# A minibinder against an Hpt domain, substitution by substitution

Our target was an Hpt domain-containing protein from a Leptospiraceae bacterium, possibly one domain of a longer chain.

Target sequence: MADRITVEIDQELEDLIPTYLGNVRKNIEKVREHMTASDFESIRFLGHNMKGSGGGYGFDFISVVGKDIENAARASDPEQIKASIAALEDYLARIDIHFV

Its site was mostly helical, with acidic residues beside a pair of leucines, and a glycine-rich stretch that left backbone exposed.

We began with this 85-residue minibinder: MRKLSDEELKRYLSRFLRSVEFEVDARKVFELAKNGSLREIKEYIRANAYDEYQLAYQLAAVINFARAVRSGRFDGSFSAFDEDQ

Predicted starting complex, target first:
């Protein structure tokens, strides 16, 4: 049984969660594309967006990783960006959302 | 600068709103962030968002900002669109 990460989210927000998480998954793919082009400014921007939004719904880890990605992009550090993306994908696979 | 005054938070909010071209009254958003219910915040942002994609991001960002305002704490994670970058 895979370990789960319980996330409690206000039921008022339920209708926006699929869209938000879909956006996060698209951001992961965009980061990968920008990595192949060494476009660190675009990666920084995507990290900045996730940093500012993740905690709003209750996904504090998305904000933490967004900050890490933004900082790694400023440093032109592809290994840290890659590690951060892997951690984010693992998180998304493990969350178990309970609307309260 | 781990704890920001209301005036500093209003300044960050205004720059955030401009950076995402979200044409709303920053004073109204700050008032909602400080005192509004989650439903009131969602309804205001939905009425002013152009589509569901922007709504999802803008709403999440404003809620995160509201958490910072109510807690009196700010760190570099509360807004994707602040000037701290």
């Amino acid at each position: 049984m895979a370990d789960r990460i319980t996330v409690e989210i206000d039921q008022e927000l339920e209708d926006l969660i699929p869209t938000y998480l879909g956006n996060v998954r698209k951001n992961i793919e965009k980061v990968r594309e920008h990595m192949t082009a060494s476009d660190f400014e675009s990666i920084r921007f995507l990290g900045h967006n996730m940093k500012g939004s993740g905690g709003g719904y209750g996904f504090d880890f998305i904000s933490v990783v967004g900050k890490d990605i933004e900082n790694a992009a400023r440093a032109s550090d592809p290994e840290q960006i890659k590690a951060s993306i892997a951690a984010l994908e693992d998180y998304l696979a493990r969350i178990d959302i309970h609307f309260v | 600068m781990r704890k920001l005054s209301d005036e500093e938070l209003k300044r960050y909010l205004s720059r955030f709103l401009r950076s995402v071209e979200f044409e709303v009254d920053a004073r109204k958003v700050f008032e909602l962030a400080k005192n509004g219910s989650l439903r009131e915040i969602k309804e205001y942002i939905r009425a002013n968002a152009y589509d569901e994609y922007q709504l999802a991001y803008q709403l999440a960002a404003v809620i995160n900002f509201a958490r910072a305002v109510r807690s009196g704490r700010f760190d570099g994670s509360f807004s994707a669109f602040d000037e701290d970058q």

Every structure and outcome here was computed, and none was tested experimentally. Each candidate was built on, and compared with, the best design so far, which I'll call the reference.

## Helices 3 and 4 and the C-terminal loop

Let's begin with I63A and S79L. Binder I63, on helix 4, lay against target L13 and G56, while S79, in the binder's C-terminal loop, grazed target K51 and G52. When both substitutions were introduced, the predicted complex was weaker. A63 lost L13 and scarcely reached G56, and L79 made only glancing contacts. Lost hydrophobic packing seemed the likely cause, though neither substitution was tested alone.

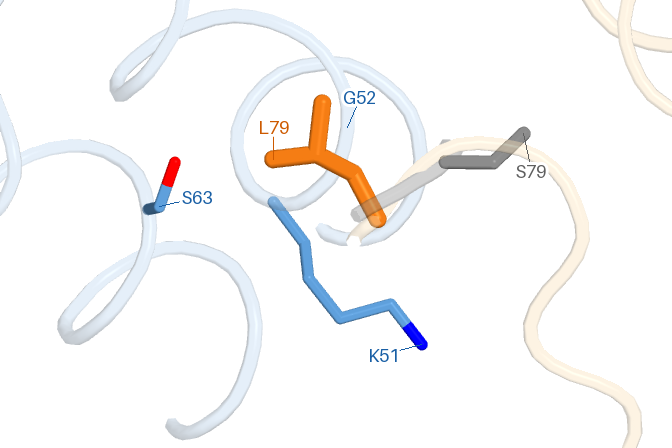
S79L, with the old side chain gray, the new one orange, and target K51, G52 and S63 blue. The close-ups each come from a single predicted structure, whose polar contacts are dashed; the text counts only contacts that most of the models share.

Next, S79E put an acid in place of that lightly engaged serine. With it, computed binding came out about equal to the reference. The glutamate found no lasting partner, which suggested that the serine had contributed little.

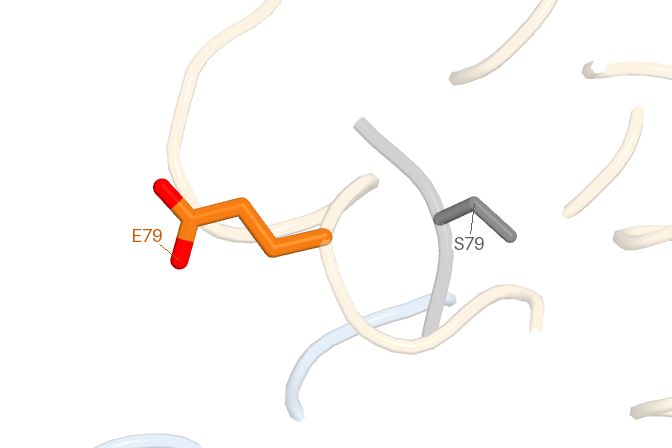
S79E, with the old binder superimposed on the new pose and no target residue near enough to draw.

Now add R39K to S79E. Binder R39, on helix 3, formed a salt bridge with target E12. Carrying both, the candidate was predicted to bind no differently. K39 still touched E12 but lost the bridge, and E79 stayed free, so the bridge appeared dispensable in this setting.

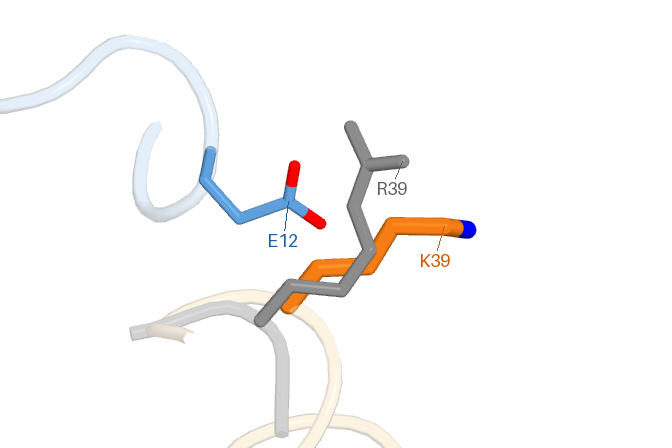
R39K beside target E12.

What about S79Y, a ring where serine had brushed target K51 and G52? The modelled hold was neither tighter nor looser. Tyrosine rested on target S63 and V64, so new contact did not guarantee a gain.

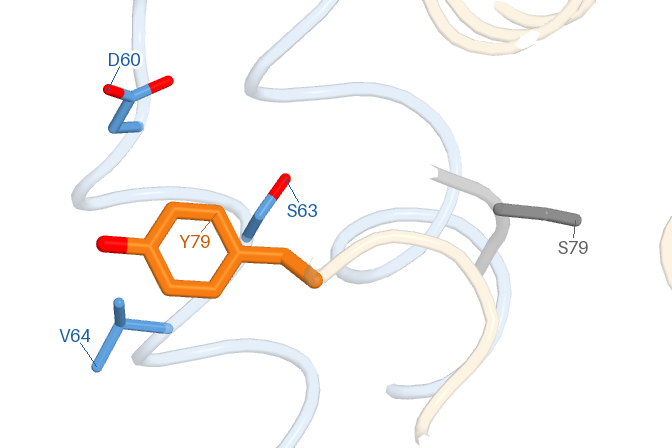
S79Y with target D60, S63 and V64, the old binder overlaid on the new pose.

On helix 4, N64M replaced an asparagine that hydrogen-bonded to the backbone of target G52 and touched G55. In this variant, predicted recognition equalled that of the reference. Methionine spread over target S53, G55 and G56, perhaps making up in packing for the missing hydrogen bond. The starting design remained our reference.

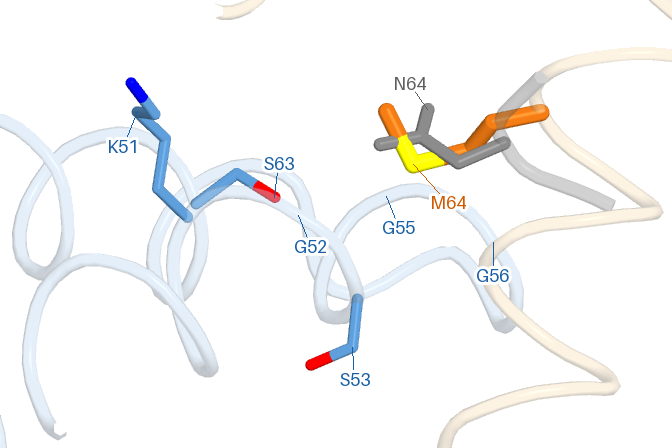
N64M among target K51, G52, S53, G55, G56 and S63.

## The face of helix 4 and the acidic tail

Y53K and A60G came together. Binder Y53 leaned on target N23, and binder A60 on target S53 and Y57. When the pair was introduced, the modelled complex was tighter, and this candidate became the reference.

K53 kept the contact with N23 and added a backbone-mediated hydrogen bond to it. G60 skimmed target G52, S53, G56 and Y57, and binder L59 now reached target L13. Removing a methyl group may have let the helix settle differently against the glycine-rich stretch, but I can't credit either substitution alone.

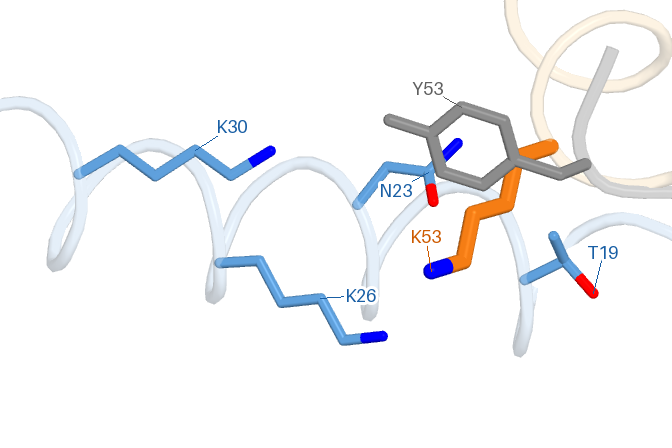
Y53K with target T19, N23, K26 and K30.

A56L enlarged a helix 4 alanine that sat against target T19 and Y20, with a backbone hydrogen bond to target Y57. With leucine, predicted binding came out weaker. It kept those contacts and added target L16, but binder K53 let go of target N23, and binder S19 lost a hydrogen bond to target H48. The extra bulk probably shifted the binder in its seat.

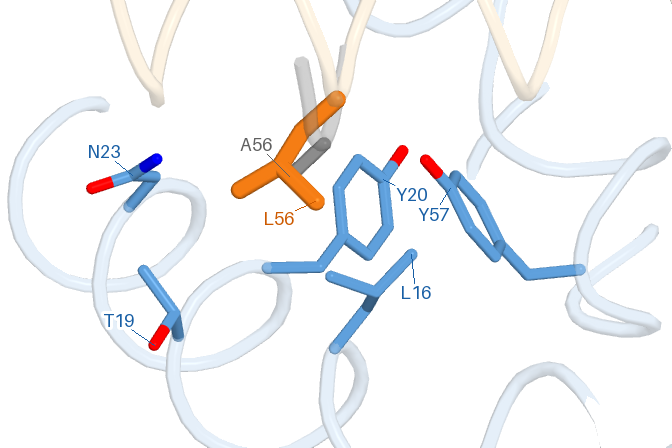
A56L amid target L16, T19, Y20, N23 and Y57.

D84E lengthened an acid in the binder's tail that had no stable partner on the target. Carrying it, the candidate was expected to bind much like the reference. E84 was equally unengaged, consistent with a conservative change outside the interface.

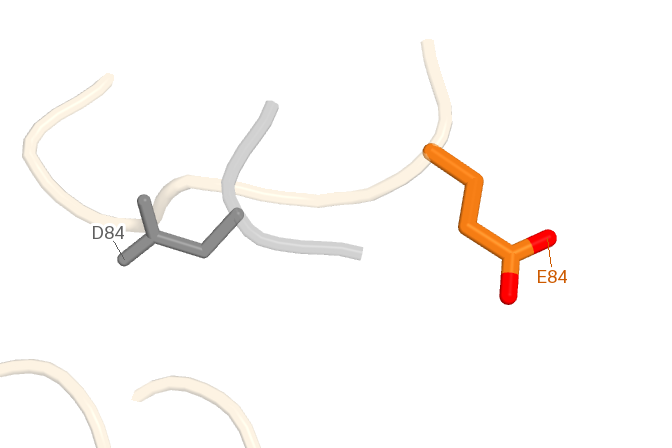
D84E, with the old binder placed on the new pose and no target residue within drawing range.

Then came L59D, at the helix 4 leucine touching target L13. Its effect on the predicted hold? Far looser. No reliable pose emerged, so I have no new contacts to describe. A charge in this hydrophobic patch would presumably shed water at a high cost with little in return.

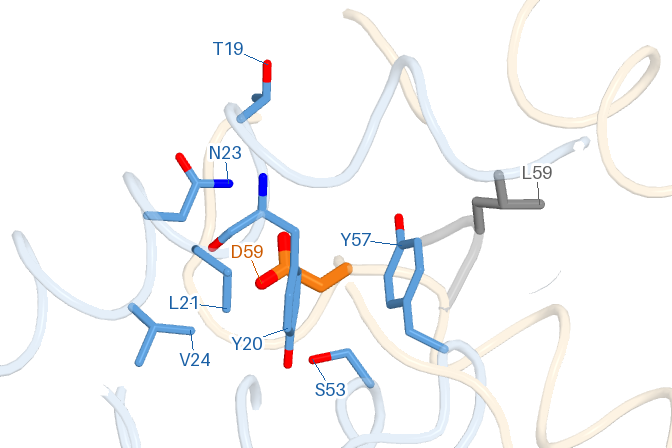
L59D, with the variant superimposed on the earlier design's pose, and target T19, Y20, L21, N23, V24, S53 and Y57.

E83Q neutralized another tail residue without a persistent target contact. In this variant, computed recognition matched the reference. Glutamine made no lasting contact either, so the charge seemed to matter little in this design.

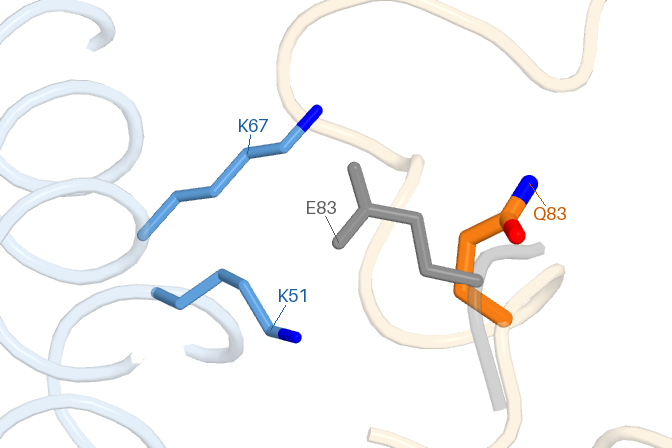
E83Q with target K51 and K67.

The next candidate combined R39Y and K53Q, at the binder residues facing target E12 and N23, respectively. When they were introduced, the predicted complex was no different. Y39 lay against E12 without a salt bridge, and binder E83 came near the like-charged target E70. Q53 preserved both interactions with N23, as one might expect when a hydrogen bond runs through backbone.

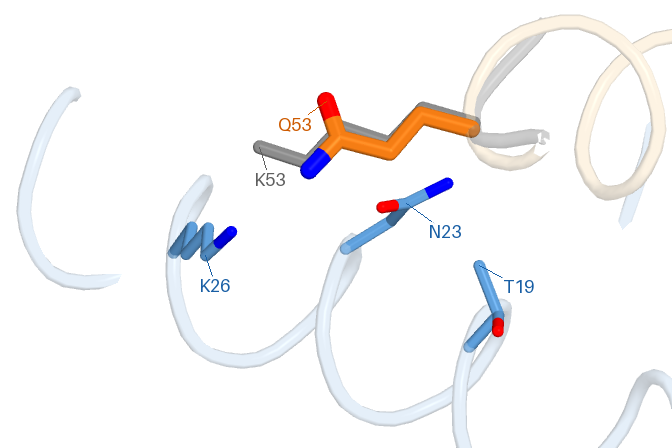
K53Q near target T19, N23 and K26.

Consider L59F with A80P. Binder L59 touched target L13, and loop residue A80 grazed target K51 and G52. With these substitutions, modelled binding came out weaker. F59 reached target L13, L16 and Y57, but binder L38 and I63 both lost L13, and P80 had no stable contact. The ring may have crowded out its neighbours, or proline may have bent the loop unfavorably.

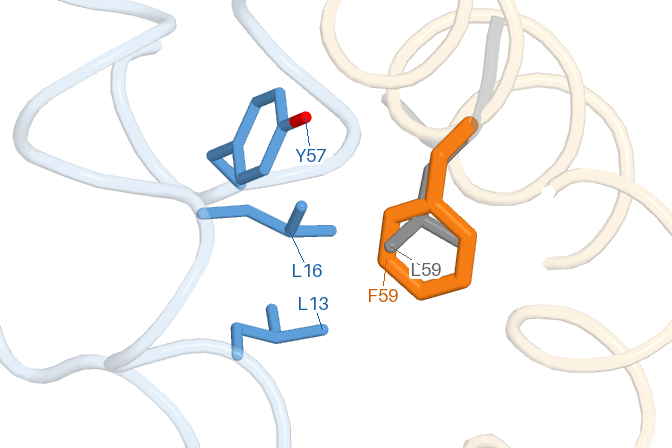
L59F against target L13, L16 and Y57.

## The C-terminal loop and the target's acidic patch

D82F exchanged a loop aspartate, which had no lasting target contact, for an aromatic ring. Carrying it, the candidate was predicted to be a stronger binder, and it became the reference, retaining Y53K and A60G. Yet F82 had no lasting contact either, so its contacts did not explain the gain. An effect on the loop's shape was one possibility.

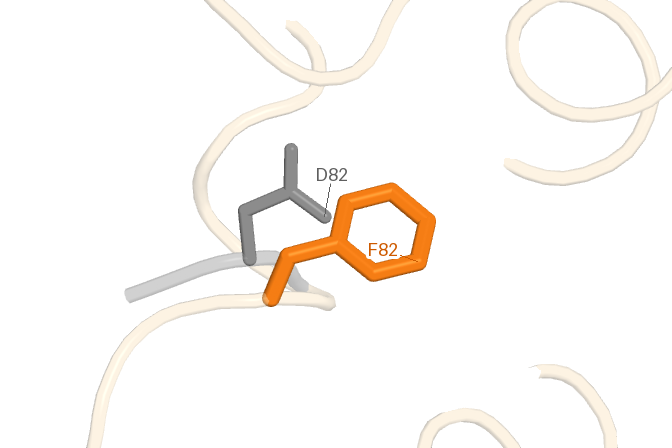
D82F, with no target residue close enough to show.

R39K and S79E then returned on this new background, where binder R39 bridged to target E12 and binder S79 brushed target K67. And the computed hold? Far looser. Again K39 touched E12 without the bridge, and E79 found no partner. Binder F81 gained target H48, but binder F16, S19 and E21 lost their packing against target G52, H48 and F45, respectively. Remember that this pair had been neutral earlier. Its cost apparently depended on the surrounding design, perhaps through those other contacts.

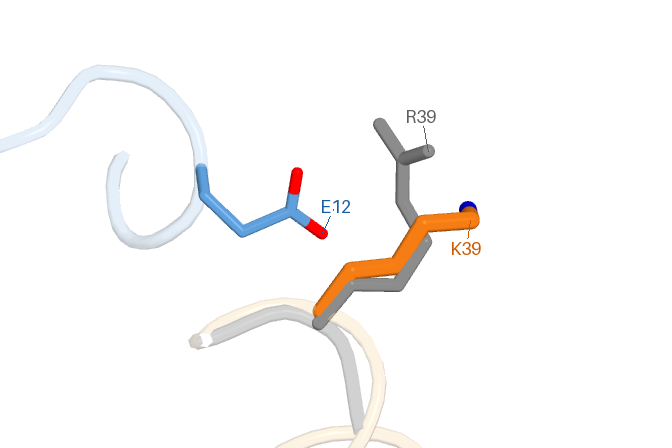
R39K next to target E12.

N64M also returned, alongside F81P. Binder N64 hydrogen-bonded to the backbone of target G52 and touched G55 and G56, while binder F81 rested on that same G52. In this variant, predicted recognition was far poorer. M64 covered target G52, S53, G55 and G56 without the hydrogen bond, and P81 met target H48 instead of G52. Since N64M had once been tolerated, suspicion fell on proline, though the background had changed.

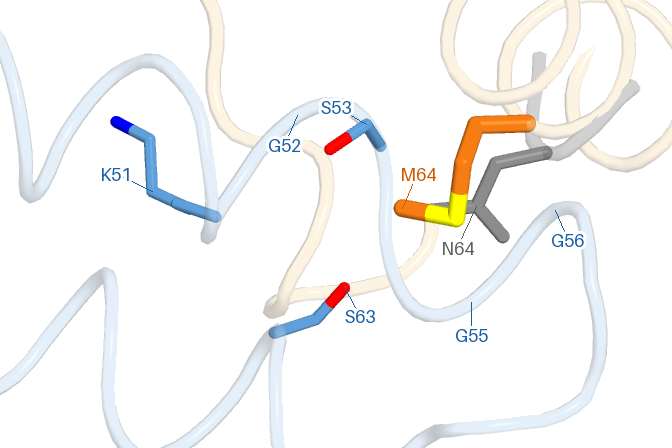
N64M with target K51, G52, S53, G55, G56 and S63.

Now take F81P alone, removing the ring from target G52. When it was introduced, the modelled complex was far weaker. P81 held no steady contact, and this substitution was enough for a large loss. Glycine leaves a flat surface for a ring to lie on, and proline probably gave that up while also constraining the loop.

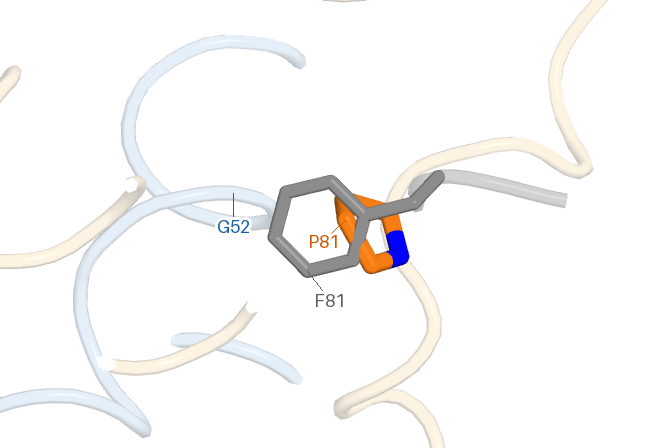
F81P beside target G52.

Back on helix 3, K42M replaced a lysine that formed salt bridges with target E12 and D15 and a hydrogen bond to E12's backbone. With methionine, predicted binding came out far weaker. Only packing against E12 survived at that position. Binder R46 also lost its bridge to D15, and binder R39 and A56 their packing against target E12 and T19, respectively. Methionine is close to lysine in size, so the charged tip probably anchored this region.

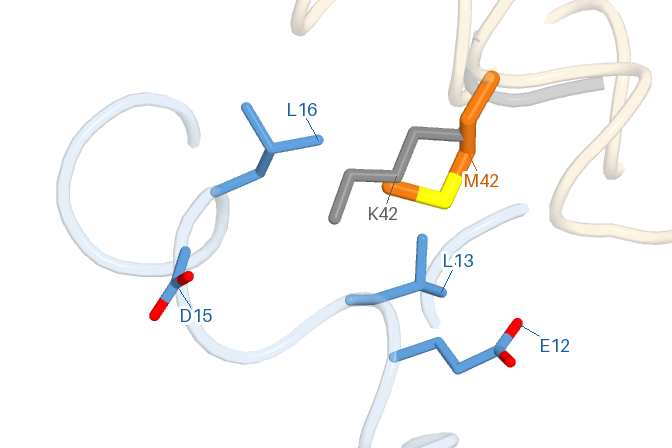
K42M with target E12, L13, D15 and L16.

F81Q put a polar amide in place of the binder ring covering target G52. In this variant, computed recognition was poorer than in the reference. Q81 lay against target K51 and made a backbone-mediated hydrogen bond with it. That, or a freer backbone, may explain why it cost less than proline, but it apparently could not replace the ring.

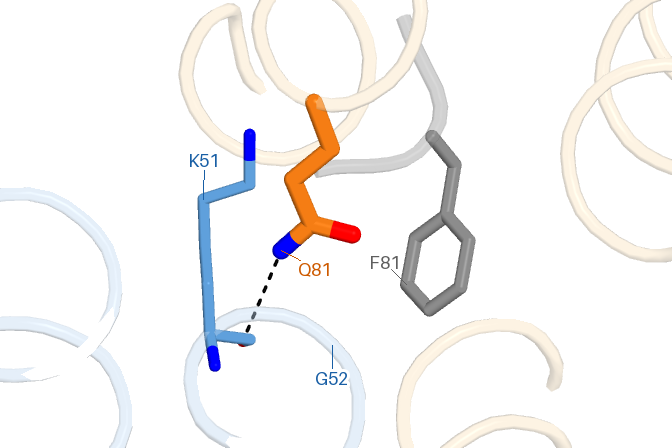
F81Q with target K51 and G52, the old binder overlaid on the new pose.

## The interface as a whole

The best design was the D82F candidate, which also carried Y53K and A60G. It was predicted to bind far better than the starting design, with a confidently modelled interface.

Final sequence: MRKLSDEELKRYLSRFLRSVEFEVDARKVFELAKNGSLREIKEYIRANAYDEKQLAYQLGAVINFARAVRSGRFDGSFSAFFEDQ

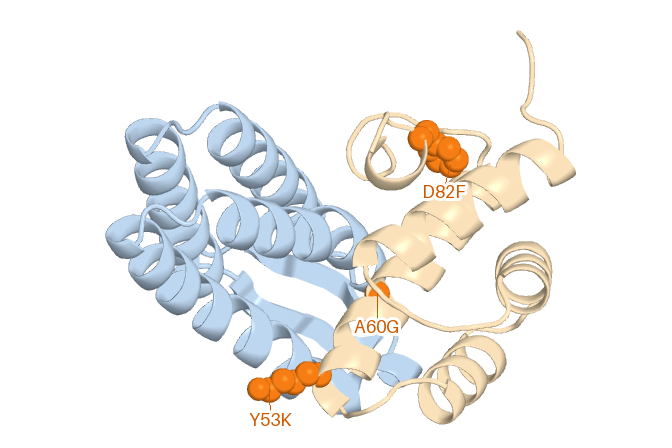
The whole final complex, with the target pale blue, the binder pale orange, and side chains that differ from the start as orange spheres.

So what did this target want? At its acidic E12 and D15, the predictions favored positive charge on helix 3, particularly binder K42, accompanied by R39 and R46. Against target L13, they favored aliphatic packing from binder L38, L59 and I63. Along the binder's helix 4, they preferred a small alanine at 56, and glycine at 60 together with lysine or glutamine at 53.

Over target G52, they favored the aromatic ring of binder F81, with binder N64 hydrogen-bonding to the exposed backbone. Phenylalanine also beat aspartate at binder position 82, for reasons the contacts left open.

On the binder, the predictions argued against charge at 59, extra bulk at 56, losing the charge at 42, and proline or glutamine at 81. They also argued against assuming that a harmless pair, such as R39K with S79E, would stay harmless once the design around it had changed.